# Designing a minibinder against UbiE

This site on the Bacillota ubiquinone/menaquinone biosynthesis C-methylase UbiE poses two chemical problems at once: a strand edge with backbone hydrogen bonds to satisfy, and a helical surface where greasy and charged side chains sit close together. The starting 85-residue minibinder met the first with a strand and the second mainly with two helices.

Target sequence: MKLFKQIPLYRYLALCNESKNLEKKVLDCGAGGETPPLSLFYSYGYSTTGIDIDLSQVEKANQFGLQRGQNLNIQQGNMMSLEFEDESFSFVYSYNSIFHMMKDQVERAFLEMKRVTSKKGLIFVNFLTTNDFRVGEGKSYVLSIR

Starting binder: MVINFFINNGEIVFAKKLKKKLKKLIKKLLKSVKKFFKKTGDYEKVEEELEKEIKELQEEENLSLSDVFELMYEVLQEFENELSQ

In silico complex, binder last:
Amino acid sequence: MKLFKQIPLYRYLALCNESKNLEKKVLDCGAGGETPPLSLFYSYGYSTTGIDIDLSQVEKANQFGLQRGQNLNIQQGNMMSLEFEDESFSFVYSYNSIFHMMKDQVERAFLEMKRVTSKKGLIFVNFLTTNDFRVGEGKSYVLSIR
Amino acid sequence: MVINFFINNGEIVFAKKLKKKLKKLIKKLLKSVKKFFKKTGDYEKVEEELEKEIKELQEEENLSLSDVFELMYEVLQEFENELSQ
């Protein structure tokens, strides 16, 4: 049972903060919801940007930030077609946001995350496996970043 | 099952070996968090209390910000593991 929503993001933050030659500029793909993880990044001095396909989730997340004096800069967007320039973020993540996407959709989204991440930047992505996925092959769903 | 991937320059980044200094602090902080939870029964405030305690230690123990995040990760993960039993 998961009691704390943000544990893996602390590991990601530890890695991000070791990258001292990179701007503290982070993008959350799937950033909507009542307790946006970007608030954690913001509180540690990151310039935050977020996208979510669901406008109501965008509004909830920005309202959370506003109540805390944080401008999280979350906007409506599609992670399979990001409206950002190449290599415009040092850190890009998608946390618990791709669990129901088809493989080809995940691949497209990951290529866009890679495109907008600087060459020395860090990407975090997670996904849910089930007993019904092609078990026993030992393959990773993570696409190679080039 | 949830799988977490950390990727740098096209390669998967694996967990680093934990500093010996932090191992001692993890044990101390875990005891403190368990005591706090036993007294309050409020696991949602555990995260806030832990962050506060680590920040108070930060100057005394000369912790980098990455050390702070590693401590948050390790203590919360171990505490959650113990609650799930």
């Amino acid at each position: 049972m998961k009691l704390f929503k943000q544990i893996p993001l602390y590991r990601y933050l530890a890695l991000c903060n070791e990258s001292k030659n990179l701007e503290k500029k982070v993008l959350d793909c799937g950033a909507g919801g009542e307790t946006p993880p970007l608030s954690l990044f913001y509180s540690y001095g990151y310039s935050t940007t977020g996208i979510d396909i669901d406008l109501s989730q965008v509004e909830k997340a920005n309202q959370f930030g506003l109540q805390r004096g944080q401008n999280l800069n979350i906007q409506q967007g599609n992670m399979m077609s990001l409206e950002f320039e190449d290599e415009s973020f040092s850190f890009v993540y998608s946390y618990n946001s791709i669990f129901h996407m088809m493989k080809d959709q995940v691949e497209r989204a990951f290529l866009e995350m890679k495109r907008v991440t600087s060459k020395k930047g860090l990407i975090f992505v997670n996904f849910l496996t089930t007993n019904d996925f092609r078990v026993g092959e030992g393959k990773s769903y993570v696409l190679s970043i080039r | 099952m949830v799988i977490n991937f950390f990727i740098n320059n096209g390669e998967i980044v694996f967990a680093k070996k934990l500093k010996k200094k932090l191992k001692k602090l993890i044990k101390k902080l875990l005891k403190s968090v368990k005591k706090f939870f036993k007294k309050t029964g409020d696991y949602e405030k555990v995260e806030e209390e832990l962050e506060k305690e680590i920040k108070e230690l930060q100057e005394e123990e000369n912790l980098s910000l990455s050390d702070v995040f590693e401590l948050m990760y390790e203590v919360l993960q171990e505490f959650e593991n113990e609650l799930s039993q």

All structures and outcomes here were computed, and none was measured at the bench. Each mutant was compared with its parent, the best design up to that point. Changed residues are always the binder's, and the residues they touch are the target's.

## 1. Phe69 to Tyr

Phe69, in the third helix, lay against target Tyr10, Leu13, Ala14, Asn17 and Tyr44. With tyrosine there, predicted affinity was lower. The ring lost Tyr10 and the binder shifted, breaking strand bonds to target Phe127 and Thr129. This largely nonpolar pocket probably had little room for a hydroxyl.

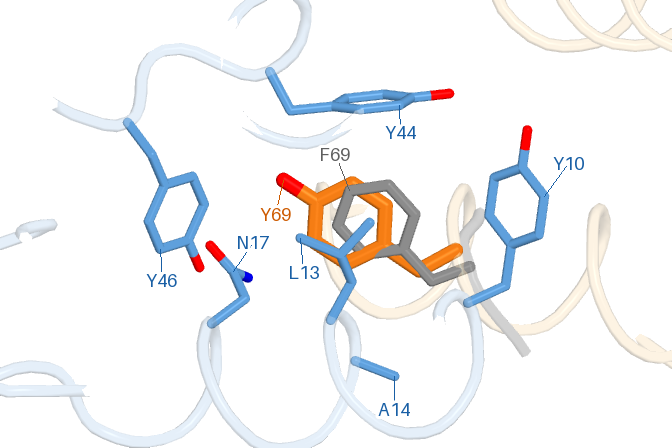
Phe69 to Tyr near target Tyr10, Leu13 and Tyr44, with the old side chain gray, the new one orange and target residues blue. Each close-up shows one of several predicted models, with close polar atoms joined by dashes; some don't hold up in repeat predictions, and the text doesn't count them.

## 2. Lys16 to Arg, Gln77 to Leu, Glu80 to Ile

Lys16 formed a salt bridge with target Glu18, Gln77 touched Ile7, and Glu80 hydrogen-bonded to the backbone of Leu3 and Phe4. The mutant was predicted to bind worse. Arg16 kept the bridge, but Leu77 only grazed Ile7, and Ile80 could not make the hydrogen bonds, a plausible cost.

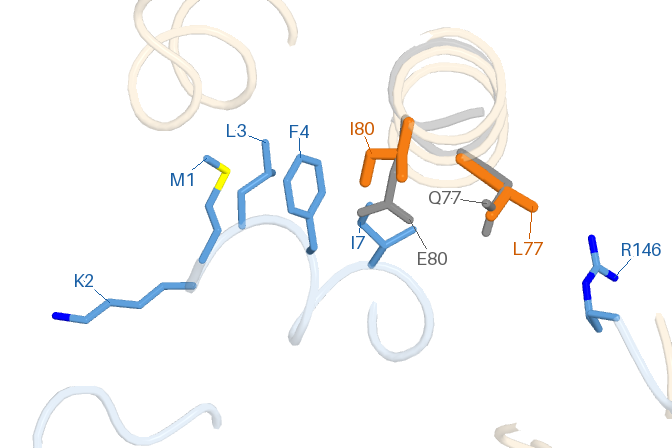
Glu80 to Ile and Gln77 to Leu beside target Leu3, Phe4 and Ile7.

## 3. Ala15 to Pro, Tyr43 to Pro

Ala15, in a loop, brushed target Arg11, while Tyr43, in the second helix, rested on Leu3. Predicted binding was improved, and this mutant became the parent. Pro15 settled against Arg11, and Pro43 reached both Leu3 and Phe4. Closer packing or a stiffer backbone at either position could have helped.

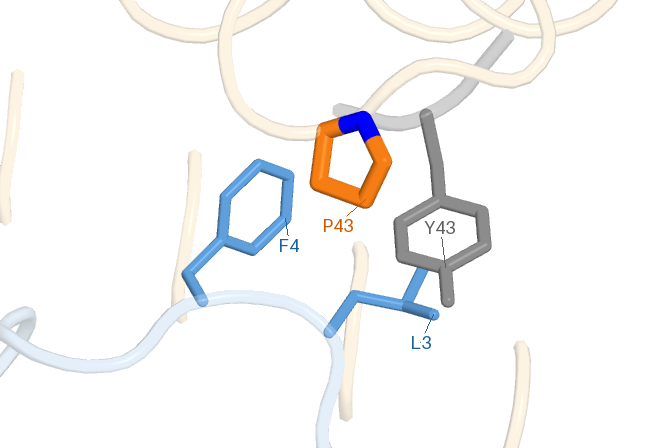
Tyr43 to Pro beside target Leu3 and Phe4.

## 4. Ile3 to Asn

Ile3, in the strand, bonded backbone to backbone with target Phe127 and touched Thr129. Predicted binding was essentially unchanged, and the parent stayed. Asparagine kept both contacts, suggesting that the backbone mattered more here than the side chain.

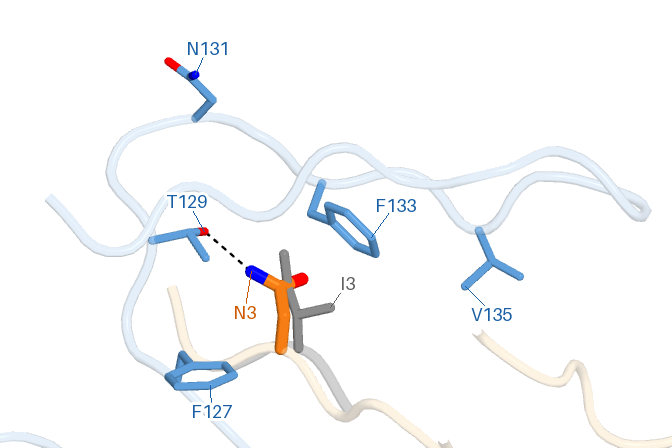
Ile3 to Asn near target Phe127 and Thr129.

## 5. Leu65 to Ala, Glu70 to Asp, Tyr73 to Lys

Along the third helix, Leu65 touched target Asn17 and Tyr44, Glu70 paired with Arg11, and Tyr73 covered Ile7, Pro8 and Arg11. Predicted affinity was far lower. No reliable binding arrangement emerged, so the cause is uncertain, though replacing an aromatic ring with a positive charge beside Arg11 was chemically unfavorable.

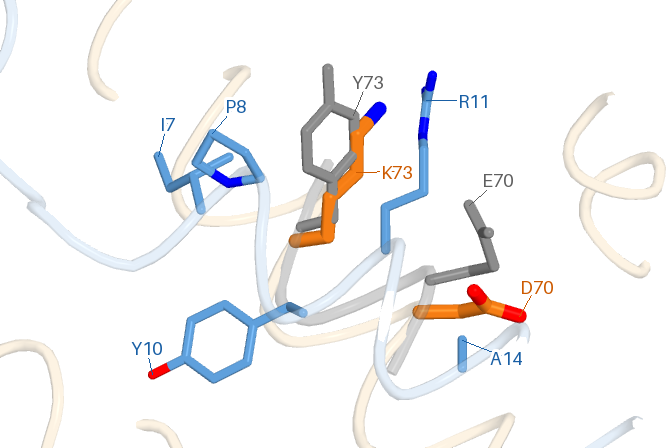
Tyr73 to Lys and Glu70 to Asp near target Ile7, Pro8 and Arg11.

## 6. Glu74 to Thr, Leu76 to Glu, Leu83 to Ile

Glu74 made a second salt bridge to target Arg11, Leu76 sat among Phe4, Ile7 and Tyr10, and Leu83 touched Met1 and Leu3. These changes were predicted to destabilize the complex severely. The binder could not be placed with confidence. Removing a bridge and putting a carboxylate in a hydrophobic cluster may both have hurt.

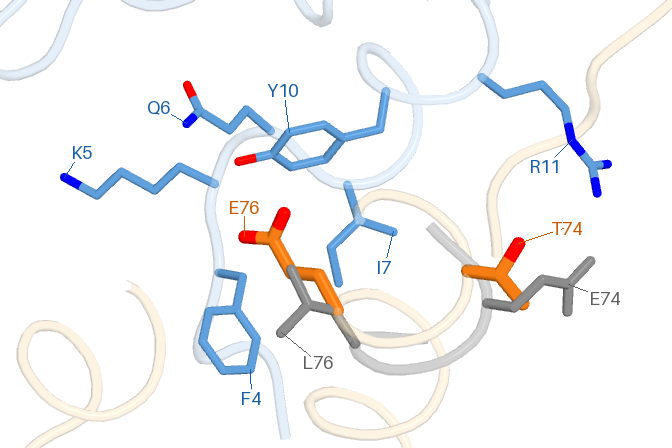
Leu76 to Glu and Glu74 to Thr, overlaid on the parent's pose, near target Phe4, Ile7, Tyr10 and Arg11.

## 7. Met1 to Gln, Leu65 to Asp, Glu80 to Gln

Met1 paired with the backbone of target Thr129, Leu65 touched Asn17 and Tyr44, and Glu80 bonded to the Leu3 and Phe4 backbone. Predicted binding was reduced. Both glutamines preserved those hydrogen bonds, whereas Asp65 lost Tyr44. That lost packing, or the missing charge at position 80, could have been responsible.

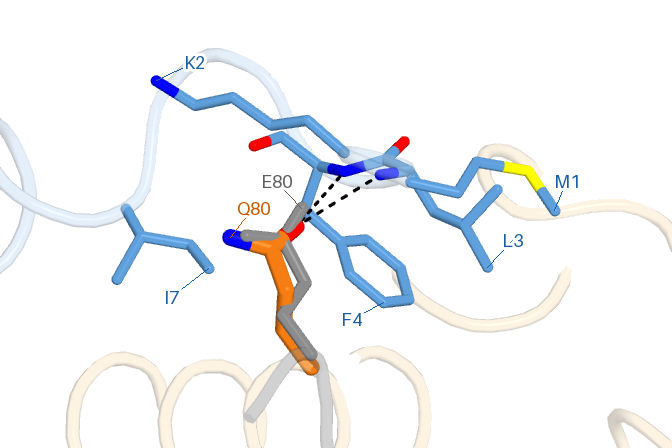
Glu80 to Gln beside target Lys2, Leu3 and Phe4.

## 8. Phe6 to His, Leu65 to Met, Leu76 to Phe

Phe6 reached from the strand to target Arg11, Tyr12, Leu15 and Phe124. Leu65 touched Asn17 and Tyr44, and Leu76 met Phe4, Ile7 and Tyr10. The mutant was predicted to bind much worse. The binder moved, His6 found no stable partner, Met65 lost Asn17 and Phe76 lost Tyr10. Histidine may have been too polar to replace the phenyl ring, though it was not tested alone.

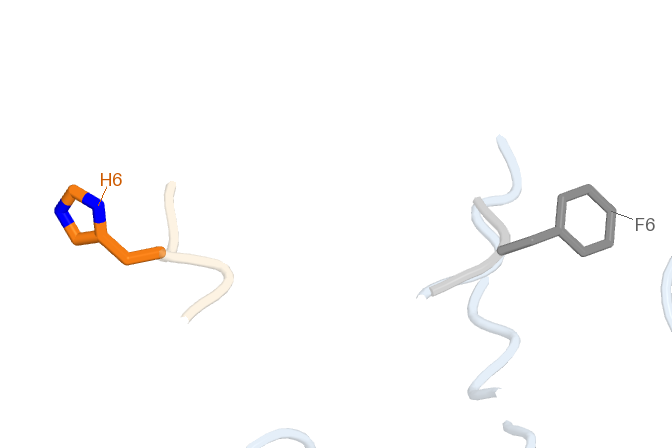
Phe6 to His, with the old binder overlaid on the new pose and no target residue near enough to draw.

## 9. Phe69 to Trp

Phe69 occupied the pocket lined by target Tyr10, Leu13, Ala14, Asn17 and Tyr44. Tryptophan made predicted affinity much lower. It reached Leu40 but lost Asn17, and binder Glu47 and Glu51 no longer packed against target Tyr10 and Tyr44, respectively. As with tyrosine, extra bulk seemed to disturb the fit.

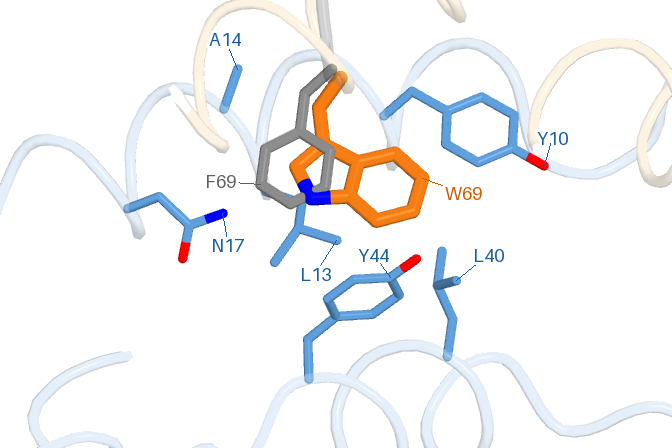
Phe69 to Trp among target Tyr10, Leu13, Leu40 and Tyr44.

## 10. Glu11 to Pro, Pro15 to Arg

In the loop after the strand, Glu11 had no lasting target contact and Pro15 leaned on Arg11. Predicted binding was sharply reduced. The binder shifted, Arg15 had no steady partner, and the strand lost its bond to target Thr129. Repulsion from target Arg11, or a loop reshaped by moving its proline, could explain this.

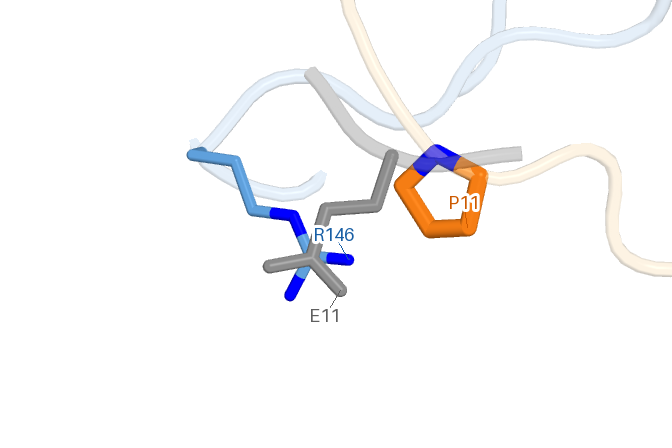
Glu11 to Pro near target Arg146, with the old binder overlaid on the new pose.

## 11. Ser66 to Phe

Ser66, early in the third helix, hydrogen-bonded to target Asn17 and the backbone of Ala14. Phenylalanine was predicted to destabilize the complex. It still touched Ala14 and Glu18 but made neither bond, so a small hydroxyl apparently suited this spot better than a large ring.

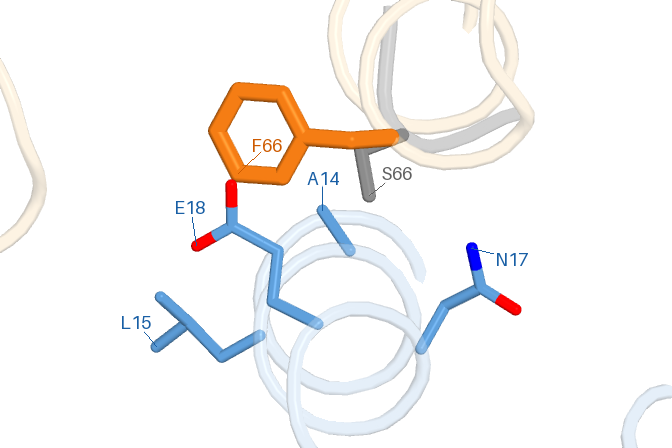
Ser66 to Phe near target Ala14, Asn17 and Glu18.

## 12. Asn8 to His, Glu48 to Met

Asn8, just past the strand, bonded to the backbone of target Lys120 and Gly121, and Glu48 scarcely reached Arg68. Predicted affinity stayed about the same, so neither change was kept. His8 traded the Gly121 bond for packing on Lys120 and Leu122, perhaps an even exchange, and Met48 made no steady contact.

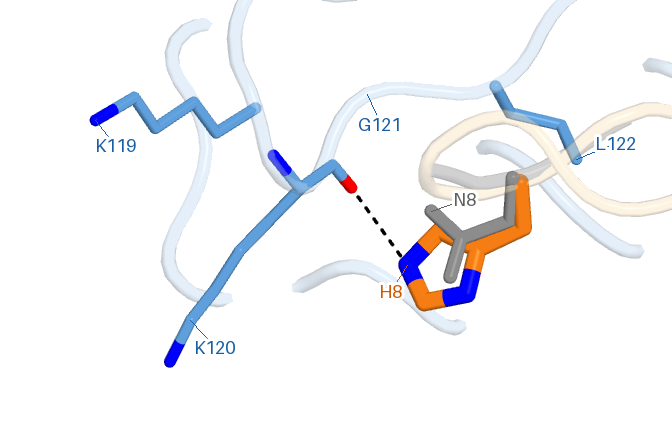
Asn8 to His beside target Lys120, Gly121 and Leu122.

## 13. Glu11 to Lys, Ser66 to Gly

Glu11 lacked a regular target partner, while Ser66 bonded to Ala14 and Asn17. This pair of changes was predicted to bind far worse. Lys11 just grazed target Ser140, Gly66 made neither bond, and the binder slid out of its earlier position. Glycine removed the hydroxyl and may have loosened the helix, but the charge reversal could also have contributed.

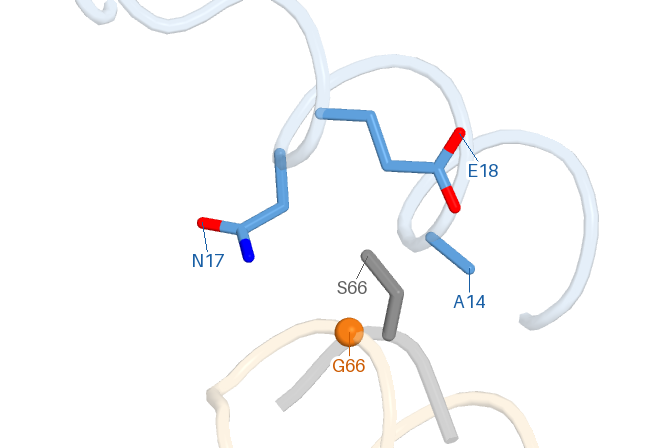
Ser66 to Gly near target Ala14, Asn17 and Glu18.

## 14. Phe5 to Tyr

Phe5 paired with the backbone of target Val125 and laid its ring on Phe127. Tyrosine was predicted to stabilize the complex and was carried into the new parent. It kept both contacts, added packing on Gly138 and Lys139, and hydrogen-bonded to the Lys139 backbone. Binder Ile7 and Ile12 also gained contacts on that target helix. The hydroxyl probably helped because it found a partner without displacing the ring from Phe127.

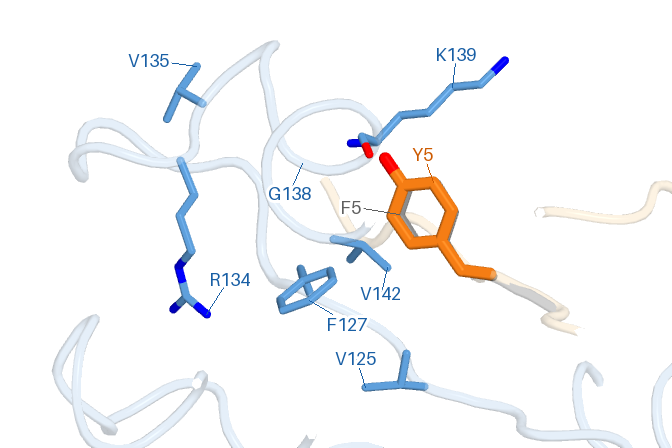
Phe5 to Tyr among target Phe127, Gly138 and Lys139.

## 15. Asn9 to Asp, Glu80 to Gln

Asn9, in the loop, lightly touched target Lys119 and Gly121, and Glu80 held the Leu3 and Phe4 backbone. Predicted affinity was lower. Asp9 formed a salt bridge with Lys114 and Gln80 kept its bonds, but the binder shifted and lost its pairing with target Thr129. The new bridge may have come at the expense of the strand's alignment.

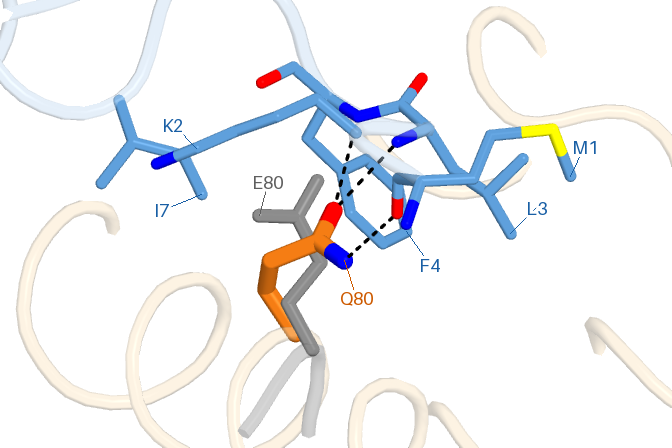
Glu80 to Gln near target Met1, Leu3 and Phe4.

## 16. Tyr5 to Phe, Lys55 to Arg, Glu80 to Pro

Tyr5 bonded to the backbone of target Lys139, Lys55 lay on Tyr44, and Glu80 bonded to Leu3 and Phe4. Predicted binding was greatly reduced. All those hydrogen bonds disappeared, and Arg55 hardly reached Tyr44. Besides undoing the earlier gain at position 5, the mutant placed a proline within the third helix, probably distorting it.

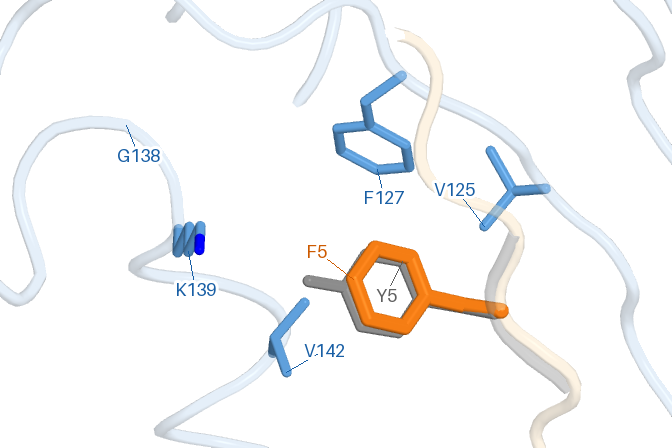
Tyr5 to Phe near target Phe127, Gly138 and Lys139.

## 17. Asn4 to Gln, Lys16 to Arg, Glu47 to Leu

Asn4 touched target Phe124 and bonded to Asn126, Lys16 paired with Glu18, and Glu47 bonded to Gln6 and Tyr10. The changes were predicted to destabilize the complex strongly. Gln4 lost its partners, Arg16 exchanged the bridge for contact with Leu15, and Leu47 only skimmed Phe4 and Tyr10. Losing polar contacts at three sites was the likely cost.

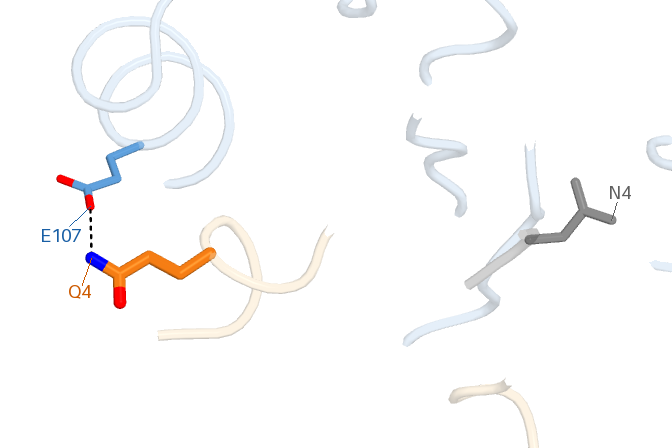
Asn4 to Gln near target Glu107, with the old binder overlaid on the new pose.

## 18. Met1 to Gly, Leu65 to Val, Phe69 to Tyr

Met1 bonded through its backbone to target Thr129, while Leu65 and Phe69 shared Asn17 and Tyr44. The mutant was predicted to bind worse. Gly1 kept its bonds and added one to Asp132, but Val65 lost Tyr44 and Tyr69 again lost Tyr10, consistent with the poor fit of tyrosine alone.

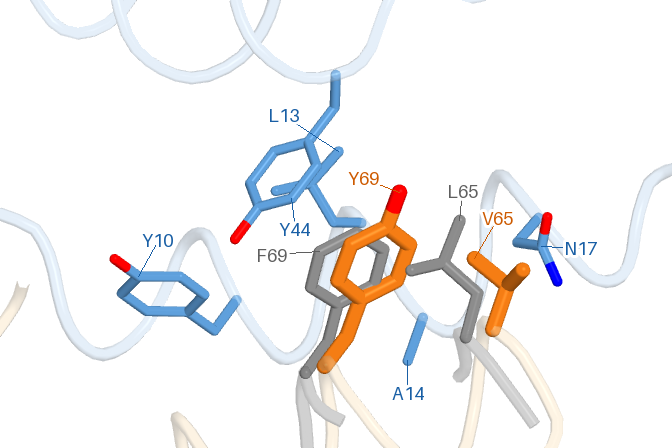
Phe69 to Tyr and Leu65 to Val near target Tyr10, Asn17 and Tyr44.

## 19. Asn8 to Arg, Phe69 to Leu, Ser84 to Glu

Asn8 bonded to the backbone of target Lys120 and Gly121, Phe69 filled the pocket by Tyr10, and Ser84 bonded to the Met1 backbone. Predicted affinity was higher, and all three changes were kept. Arg8 retained Lys120, bonded to Ser19 and touched Leu122. Leu69 gave up Asn17 but held the other four pocket residues. Glu84 hardly touched Met1, while binder Glu80 gained a salt bridge to target Lys2. Arginine's reach and leucine's compactness were both plausible benefits, but neither was isolated.

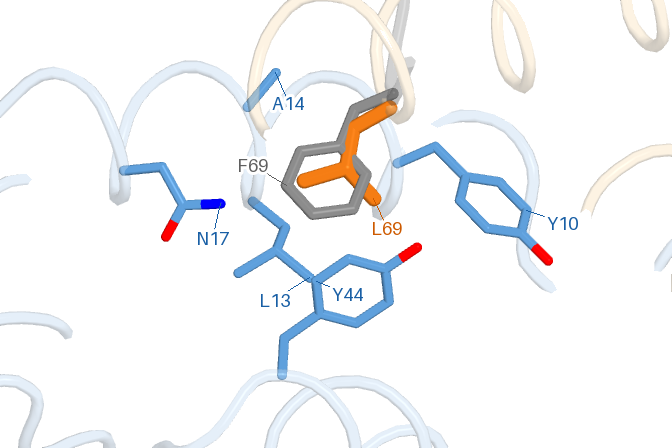
Phe69 to Leu among target Tyr10, Leu13, Ala14 and Tyr44.

## What the target wants

Mutant 19 was the best design overall, carrying Tyr5, Arg8, Pro15, Pro43, Leu69 and Glu84. It was predicted to bind far better than the start, with a confidently modelled interface.

Final binder: MVINYFIRNGEIVFPKKLKKKLKKLIKKLLKSVKKFFKKTGDPEKVEEELEKEIKELQEEENLSLSDVLELMYEVLQEFENELEQ

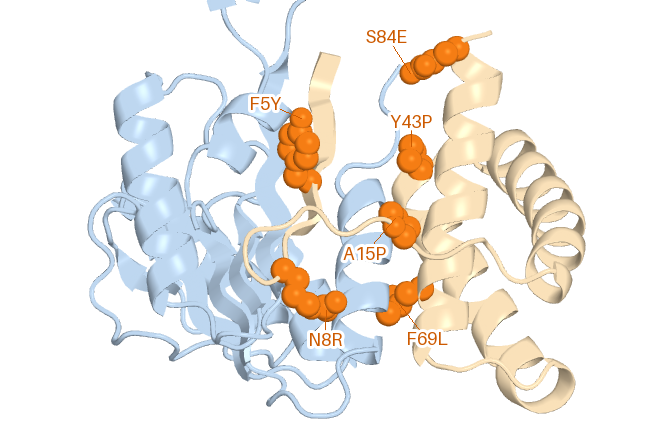
The final complex, with the target pale blue, the binder pale orange and side chains that differ from the start as orange spheres.

The predictions favor a strand whose positions 1, 3, 5 and 7 pair with the backbone of target Thr129, Phe127, Val125 and Ile123. Position 3 tolerated a polar side chain, while position 5 preferred tyrosine, able to reach Lys139. Binder Phe6 and Leu76 supplied hydrophobic packing, Tyr73 covered target Ile7 and Pro8, and the two prolines fitted against Arg11, Leu3 and Phe4. Position 69 appeared to want a nonpolar residue no larger than phenylalanine.

Around that core, the predictions favor a small hydroxyl at binder position 66, glutamates at 70 and 74 facing target Arg11, and hydrogen-bonding side chains at 4, 8, 47 and 80. They argue against extra bulk at 66 or 69, charge at 76, positive residues facing Arg11, proline at 80, and changes that pull the strand out of alignment. Positions 5, 66 and 69 offer the firmest guidance because each was changed alone, whereas most of the rest was inferred from contacts and combined changes.